Student: The target is the CRISPR-associated protein Csx3.

Target sequence: MQNKIEIDLSNIFKTISCTNAKLSDLDQYIDMVLEQAGEGNEITLTGAAPIWLYLKIAHALHGKAKRLLYSAPGQGISDFEVFNHDPN

Starting nanobody, numbered sequentially: QVQLQESGGGLVQAGGSLRLSCAVSGSTISNYFVGWYRQAPGKQREFVASINRKGNTRYRDSVKGRFTISRDNAKNTVYLQMNSLKPEDTAVYYCNALNTGRTNMTSNYHYWGQGTQVTVSS

Predicted starting complex, target first:
Amino acid sequence: MQNKIEIDLSNIFKTISCTNAKLSDLDQYIDMVLEQAGEGNEITLTGAAPIWLYLKIAHALHGKAKRLLYSAPGQGISDFEVFNHDPN
Amino acid sequence: QVQLQESGGGLVQAGGSLRLSCAVSGSTISNYFVGWYRQAPGKQREFVASINRKGNTRYRDSVKGRFTISRDNAKNTVYLQMNSLKPEDTAVYYCNALNTGRTNMTSNYHYWGQGTQVTVSS
């Protein structure tokens, strides 16, 4: 049974670090994202956040999420798939 | 509709102890990743401690061994036991709850309390 979960990375780092994402807080960001993502779900990442945070979070989700998408609704592009471990 | 209410702050001498409480209404605390944060005047808010749904805990290095986060599901409350308090621990302490496993998340999936003041005098 797959859930569809949207995670806004700006909300993640602002909760933990206030104004700016800090590399020294990365473990806390990963903990919060992985707890929210669970296992075997479809995860959509969104939000204004640094590229390094997106890369680290996508890497951490690779072993946990069944499917990962990116959404940039204010950019005029459709959501796109980053990976899918269960294409069926 | 989910509301967090912190309590247990106050004035204490260095070396003393306080227990902060974060009571949750409108939902069940066991469904949440819960964290304590603090903010001293003129400083940014900083992480203190967290407890996930499975009960795993994490602490800021400067409080590890002195502070303990715990959860009482029957009372729908998360606690922060603060021992061996130092003047540097003086801050407003906030509880934050993140709804985990929720689909179709809203823009308000983080819930904050209003904070409780902790003042540690020398």

All structures and binding effects here come from computation, not measurement.

In the binder's CDR1, Phe33 rests against the target's Asp31, Met32 and Glu35. Does mutating phenylalanine 33 to alanine tighten or loosen the modelled complex?

Tutor: It loosens it, leaving no reliable pose. Alanine is probably too small to cover that stretch of helix.

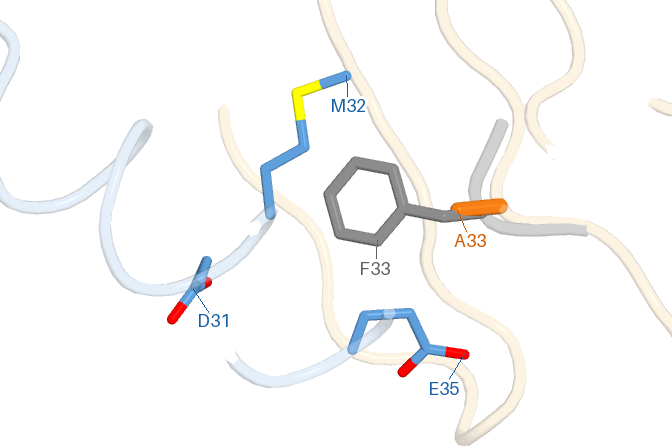
Phenylalanine 33 to alanine near Asp31, Met32 and Glu35, with old side chains gray, new ones orange and target residues blue. Throughout, dashed lines are the polar contacts of just the one model drawn; the description keeps to bonds found in a majority of the models.

Student: Next come phenylalanine 33 to tyrosine, asparagine 52 to isoleucine and asparagine 99 to threonine. Asn52 in CDR2 hydrogen-bonds to the target's Glu35, and Asn99 in CDR3 grazes its Gln36. Is this predicted to strengthen or weaken binding?

Tutor: To weaken it, with an uncertain pose. Isoleucine cannot make that hydrogen bond, but any of the mutations could be responsible.

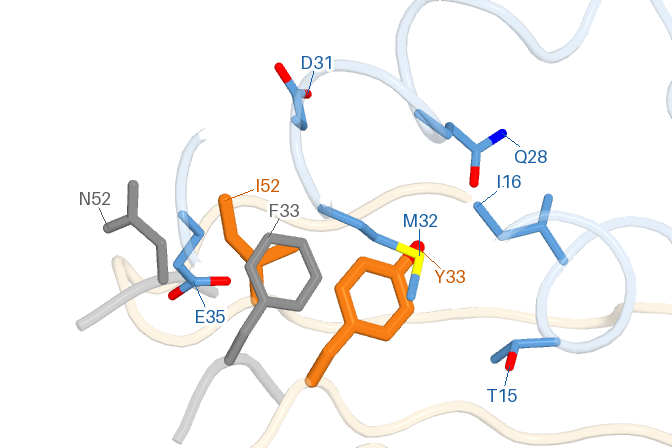
Phenylalanine 33 to tyrosine and asparagine 52 to isoleucine, with the target's Asp31, Met32 and Glu35.

Student: Arg58 in CDR2 lies against the target's Asp27 and Gln28 and forms a salt bridge with Asp31. Leu98 in CDR3 contacts its Met32 and Gln36. What's the predicted outcome of arginine 58 to tyrosine with leucine 98 to methionine?

Tutor: An improvement, and the new running best. Tyr58 covers the target's Gln28 and Asp31, hydrogen-bonding to the latter, as Asn52 now does too. Met98 reaches the target's Ile12 and Met32. A polar-tipped ring and a flexible hydrophobic chain plausibly suit these spots, though their contributions aren't separated.

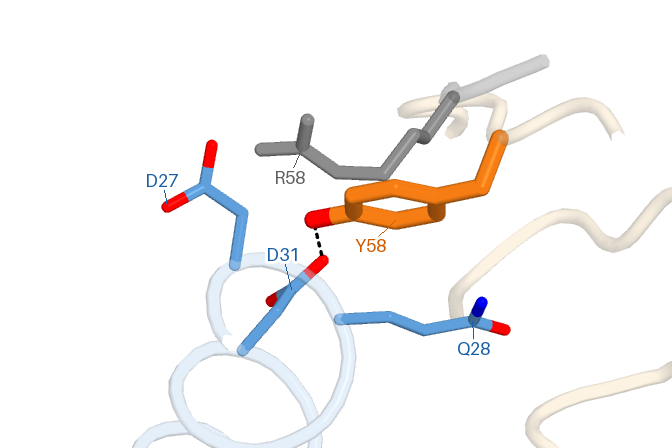
Arginine 58 to tyrosine, with the target's Asp27, Gln28 and Asp31.

Student: Ser50 in CDR2 hydrogen-bonds to the target's Gln28, and Arg102 in CDR3 brushes its Asn3 and Ile5. Should we avoid combining serine 50 to asparagine, tyrosine 58 to arginine and arginine 102 to leucine?

Tutor: Yes, predicted binding drops sharply, and no dependable pose emerges. Disturbing two neighbors of the target's Gln28 at once may be costly.

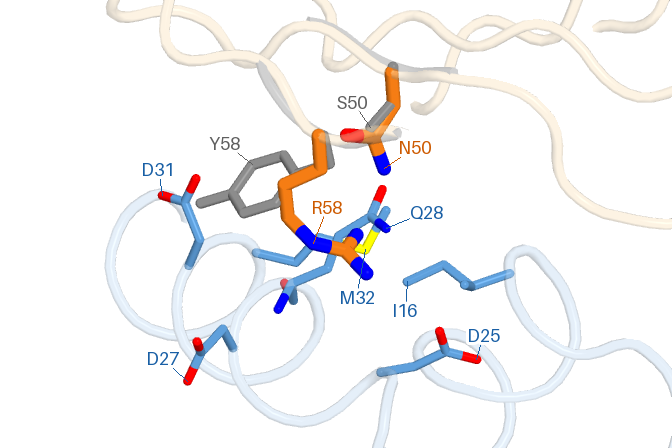
Tyrosine 58 to arginine and serine 50 to asparagine, overlaid on the earlier pose near the target's Gln28 and Asp31.

Student: Arg53 in CDR2 holds the target's Glu35 through packing, a salt bridge and a backbone hydrogen bond. Is arginine 53 to methionine a predicted downgrade from the running best?

Tutor: No, essentially a lateral move, so Arg53 stays. Methionine still lies against Glu35, and the binder's Arg102 gains a hydrogen bond to that residue's backbone. These may offset the lost polar contacts.

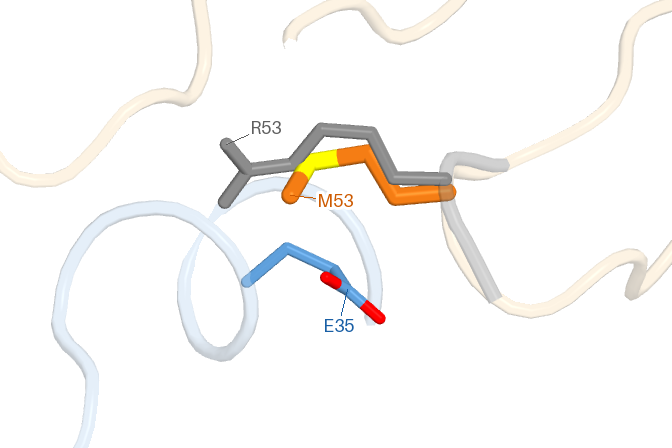
Arginine 53 to methionine beside the target's Glu35.

Student: Met98 touches the target's Ile12 and Met32, and Thr100 in CDR3 its Glu35 and Gln36. Does methionine 98 to valine with threonine 100 to asparagine make the modelled binder stickier?

Tutor: No, much less sticky, with no trustworthy pose. Valine may lack the reach, though the asparagine could also be at fault.

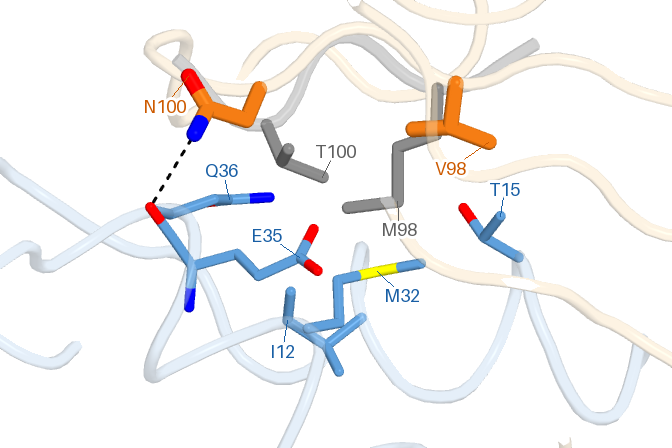
Threonine 100 to asparagine and methionine 98 to valine, with the target's Ile12, Met32, Glu35 and Gln36.

Student: Does serine 50 to asparagine alone, replacing the hydroxyl bonded to the target's Gln28, tighten or loosen the modelled complex?

Tutor: It loosens it, and the pose is unresolved. Asparagine can hydrogen-bond too, so size or geometry is the likelier problem.

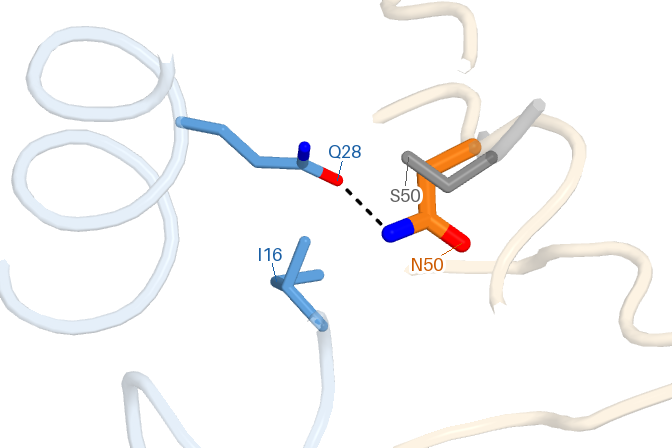
Serine 50 to asparagine, with the target's Ile16 and Gln28.

Student: What about tyrosine 58 to asparagine with methionine 98 to leucine, changing the contacts with the target's Gln28, Asp31, Ile12 and Met32? Stronger or weaker?

Tutor: Predicted to be weaker, without a settled pose. Both side chains get shorter, which may leave gaps.

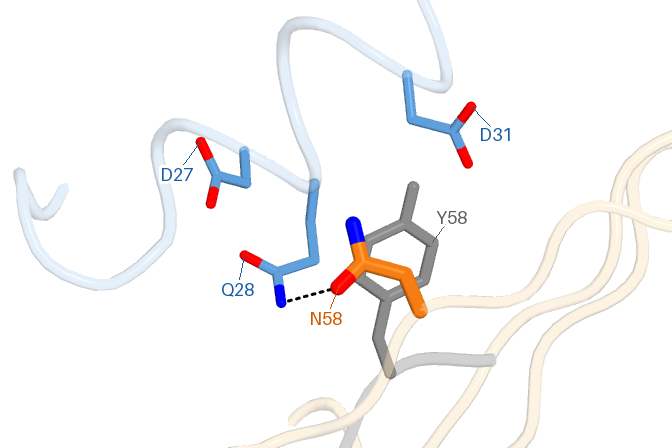
Tyrosine 58 to asparagine, with the target's Asp27, Gln28 and Asp31.

Student: What's the predicted outcome of serine 50 to glutamate with arginine 53 to histidine, at the positions holding the target's Gln28 and Glu35?

Tutor: A large reduction, with no credible pose. Adding a negative charge and removing a positive one probably suits this acidic helix poorly.

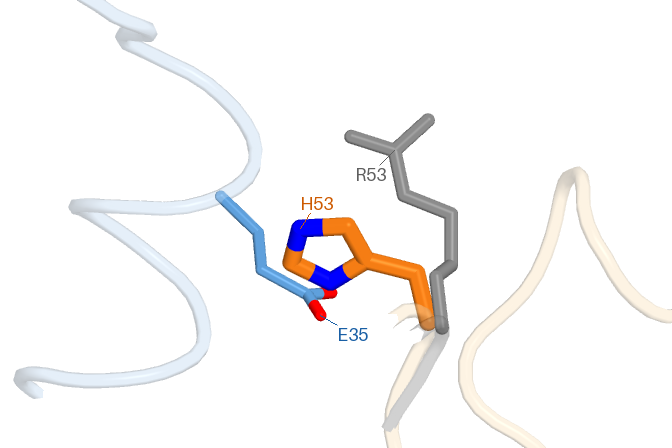
Arginine 53 to histidine, overlaid on the earlier pose beside the target's Glu35.

Student: Tyr58 bonds to the target's Asp31, while Arg102 only skims its Asn3 and Ile5. Should tyrosine 58 to leucine with arginine 102 to tyrosine be avoided?

Tutor: Yes, expected binding falls and the pose is uncertain. Leucine has neither ring nor hydroxyl, though position 102 may contribute.

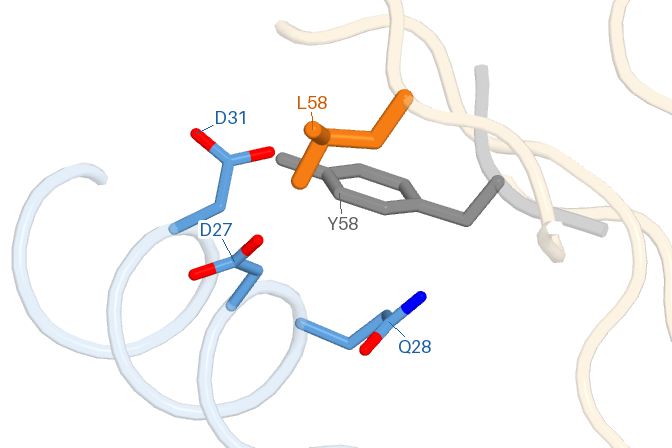
Tyrosine 58 to leucine, with the target's Asp27, Gln28 and Asp31.

Student: Phe33 now spans the target's Gln28, Asp31, Met32 and Glu35. Would phenylalanine 33 to tryptophan count as a downgrade?

Tutor: No, a predicted upgrade, and it is carried forward. Tryptophan keeps those contacts and hydrogen-bonds to Glu35. The pose shifts: Asn52 loses its bond to the target's Asp31, while framework Tyr37 bonds to the backbone of the target's Ile16. The broader ring probably covers the helix better.

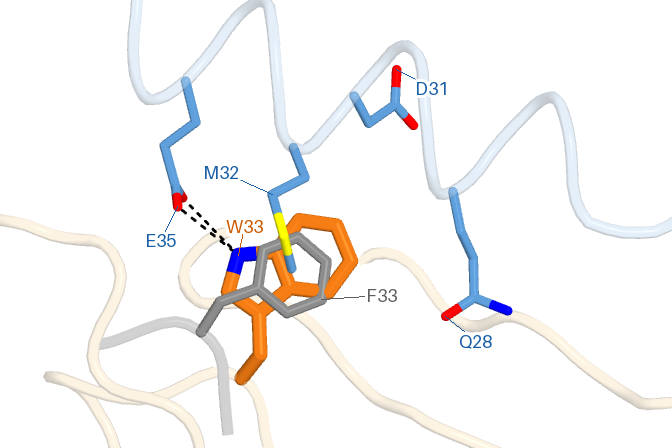
Phenylalanine 33 to tryptophan, with the target's Gln28, Asp31, Met32 and Glu35.

Student: Ser50 and Tyr58 still hydrogen-bond to the target's Gln28 and Asp31, respectively. Does serine 50 to leucine with tyrosine 58 to glycine make the binder stickier?

Tutor: No, far less sticky in the prediction. Leu50 meets the target's Ile16 and Gln28, but Gly58 hardly reaches Gln28, and Met98 loses the target's Met32. The added hydrophobic contact apparently cannot replace a ring and the hydrogen bonds.

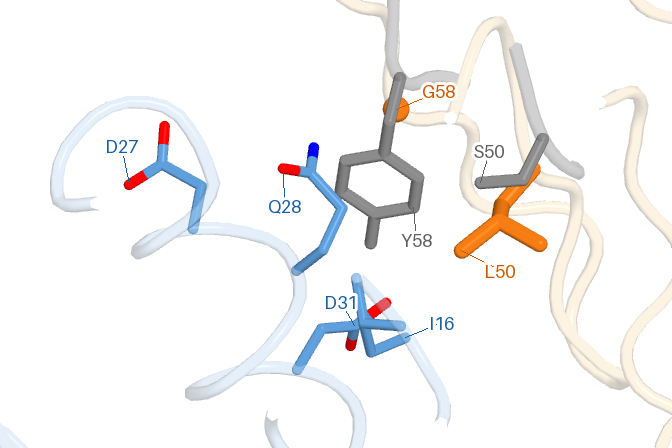
Tyrosine 58 to glycine and serine 50 to leucine, with the target's Ile16, Asp27, Gln28 and Asp31.

Student: Asn52 now lacks a steady contact, and Met105 in CDR3 grazes the target's Glu6. Does asparagine 52 to serine with methionine 105 to isoleucine tighten or loosen the modelled complex?

Tutor: It tightens it, becoming the running best. Ser52 only brushes the target's Glu35, and Ile105 its Glu6, so their contacts don't explain the gain. The pose shifts, bringing Arg53 and Thr100 into added contact with Glu35, while Trp33 and Tyr37 lose their recent hydrogen bonds.

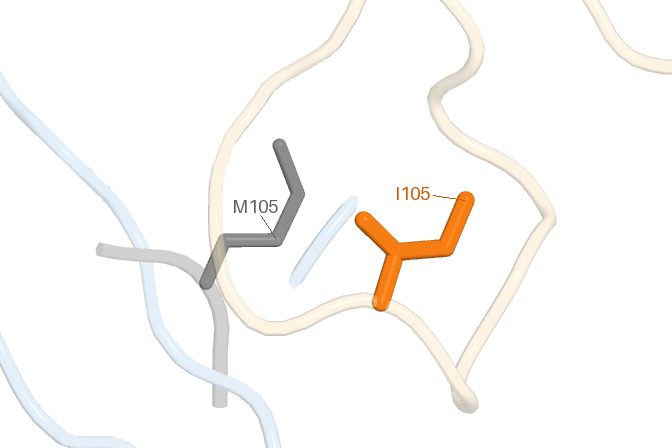
Methionine 105 to isoleucine, with the old binder overlaid on the new pose and no target residue near enough to draw.

Student: Thr100 hydrogen-bonds to the target's Glu35 and touches its Gln36. Thr103, also in CDR3, rests on its Asn3 and Ile5. Is threonine 100 to tyrosine with threonine 103 to tyrosine predicted to strengthen or weaken binding?

Tutor: To weaken it greatly. Tyr100 contacts the target's Met32 and Gln36 but loses Glu35, and Tyr103 merely skims its Lys4 and Ile5. The binder's Tyr37, Arg45 and Asn108 also lose contacts, suggesting that the added bulk unseats it.

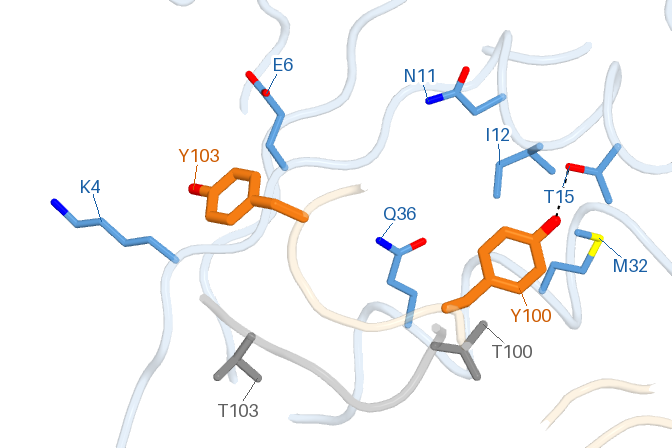
Threonines 100 and 103 to tyrosine, with target residues including Lys4, Met32 and Gln36.

Student: Asn56 in CDR2 has no steady partner. In CDR3, Asn108 hydrogen-bonds to the target's Gln36 and Asp8 backbone, and His110 grazes its Thr15. What's the predicted outcome of asparagine 56 to arginine, asparagine 108 to threonine and histidine 110 to proline?

Tutor: An improvement, and the running best takes all three. Arg56 forms a salt bridge with the target's Asp31. Thr108 makes a backbone hydrogen bond with its Asn11, against which Pro110 and Met98 also settle. Charge pairing and a snugger loop are plausible reasons, but no mutation is isolated.

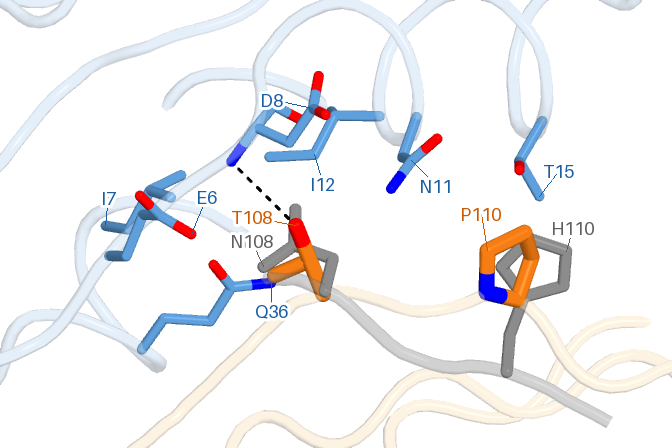
Asparagine 108 to threonine and histidine 110 to proline, with target residues including Asp8, Asn11, Thr15 and Gln36.

Student: Arg53 holds the target's Glu35, Tyr58 its Gln28 and Asp31, and Asn99 brushes its Gln36. Should we avoid combining arginine 53 to leucine, tyrosine 58 to isoleucine and asparagine 99 to histidine?

Tutor: Yes, predicted binding drops steeply, leaving no reliable pose. Methionine was tolerated at 53, so losing the tyrosine may matter more than losing the charge.

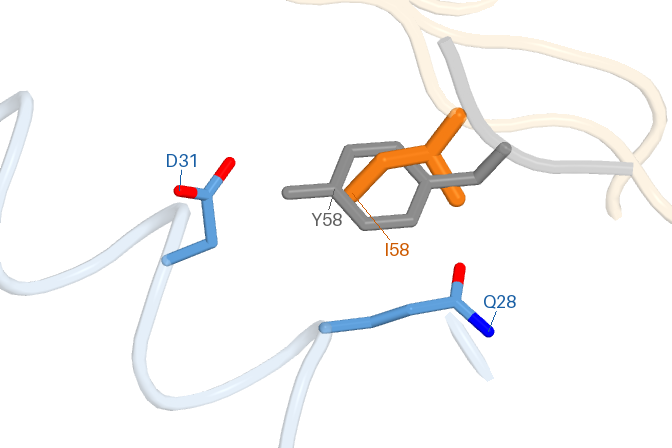
Tyrosine 58 to isoleucine, with the target's Gln28 and Asp31.

Student: Which design is best overall?

Tutor: The one carrying Trp33, Ser52, Arg56, Tyr58, Met98, Ile105, Thr108 and Pro110. It is predicted to bind far better than the start, with a confidently modelled interface.

Final sequence: QVQLQESGGGLVQAGGSLRLSCAVSGSTISNYWVGWYRQAPGKQREFVASISRKGRTYYRDSVKGRFTISRDNAKNTVYLQMNSLKPEDTAVYYCNAMNTGRTNITSTYPYWGQGTQVTVSS

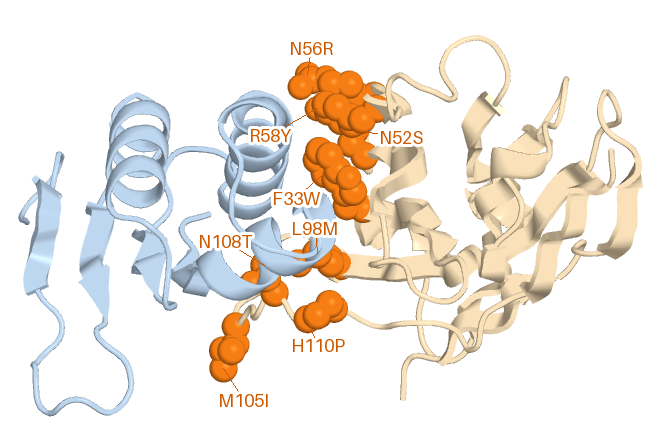
The final complex, with the target pale blue, the binder pale orange and side chains differing from the start as orange spheres.

Student: What does this target want from a binder?

Tutor: The predictions favor broad rings and polar partners along its helix bearing Gln28, Asp31, Met32 and Glu35. On the binder, that means tryptophan at 33, tyrosine at 58, and small hydroxyl side chains at 50 and 100. Arginines at 56 and 53 pair with the acidic residues, though methionine does about as well at 53.

For the target's Asn11, Ile12, Thr15 and Ile16, they favor flexible methionine at 98, compact threonine and proline at 108 and 110, and framework Tyr37.

They argue against shrinking 33 or enlarging 50. They also disfavor replacing Tyr58, shortening Met98 and putting rings at 100 and 103, though that evidence comes only from combined mutations.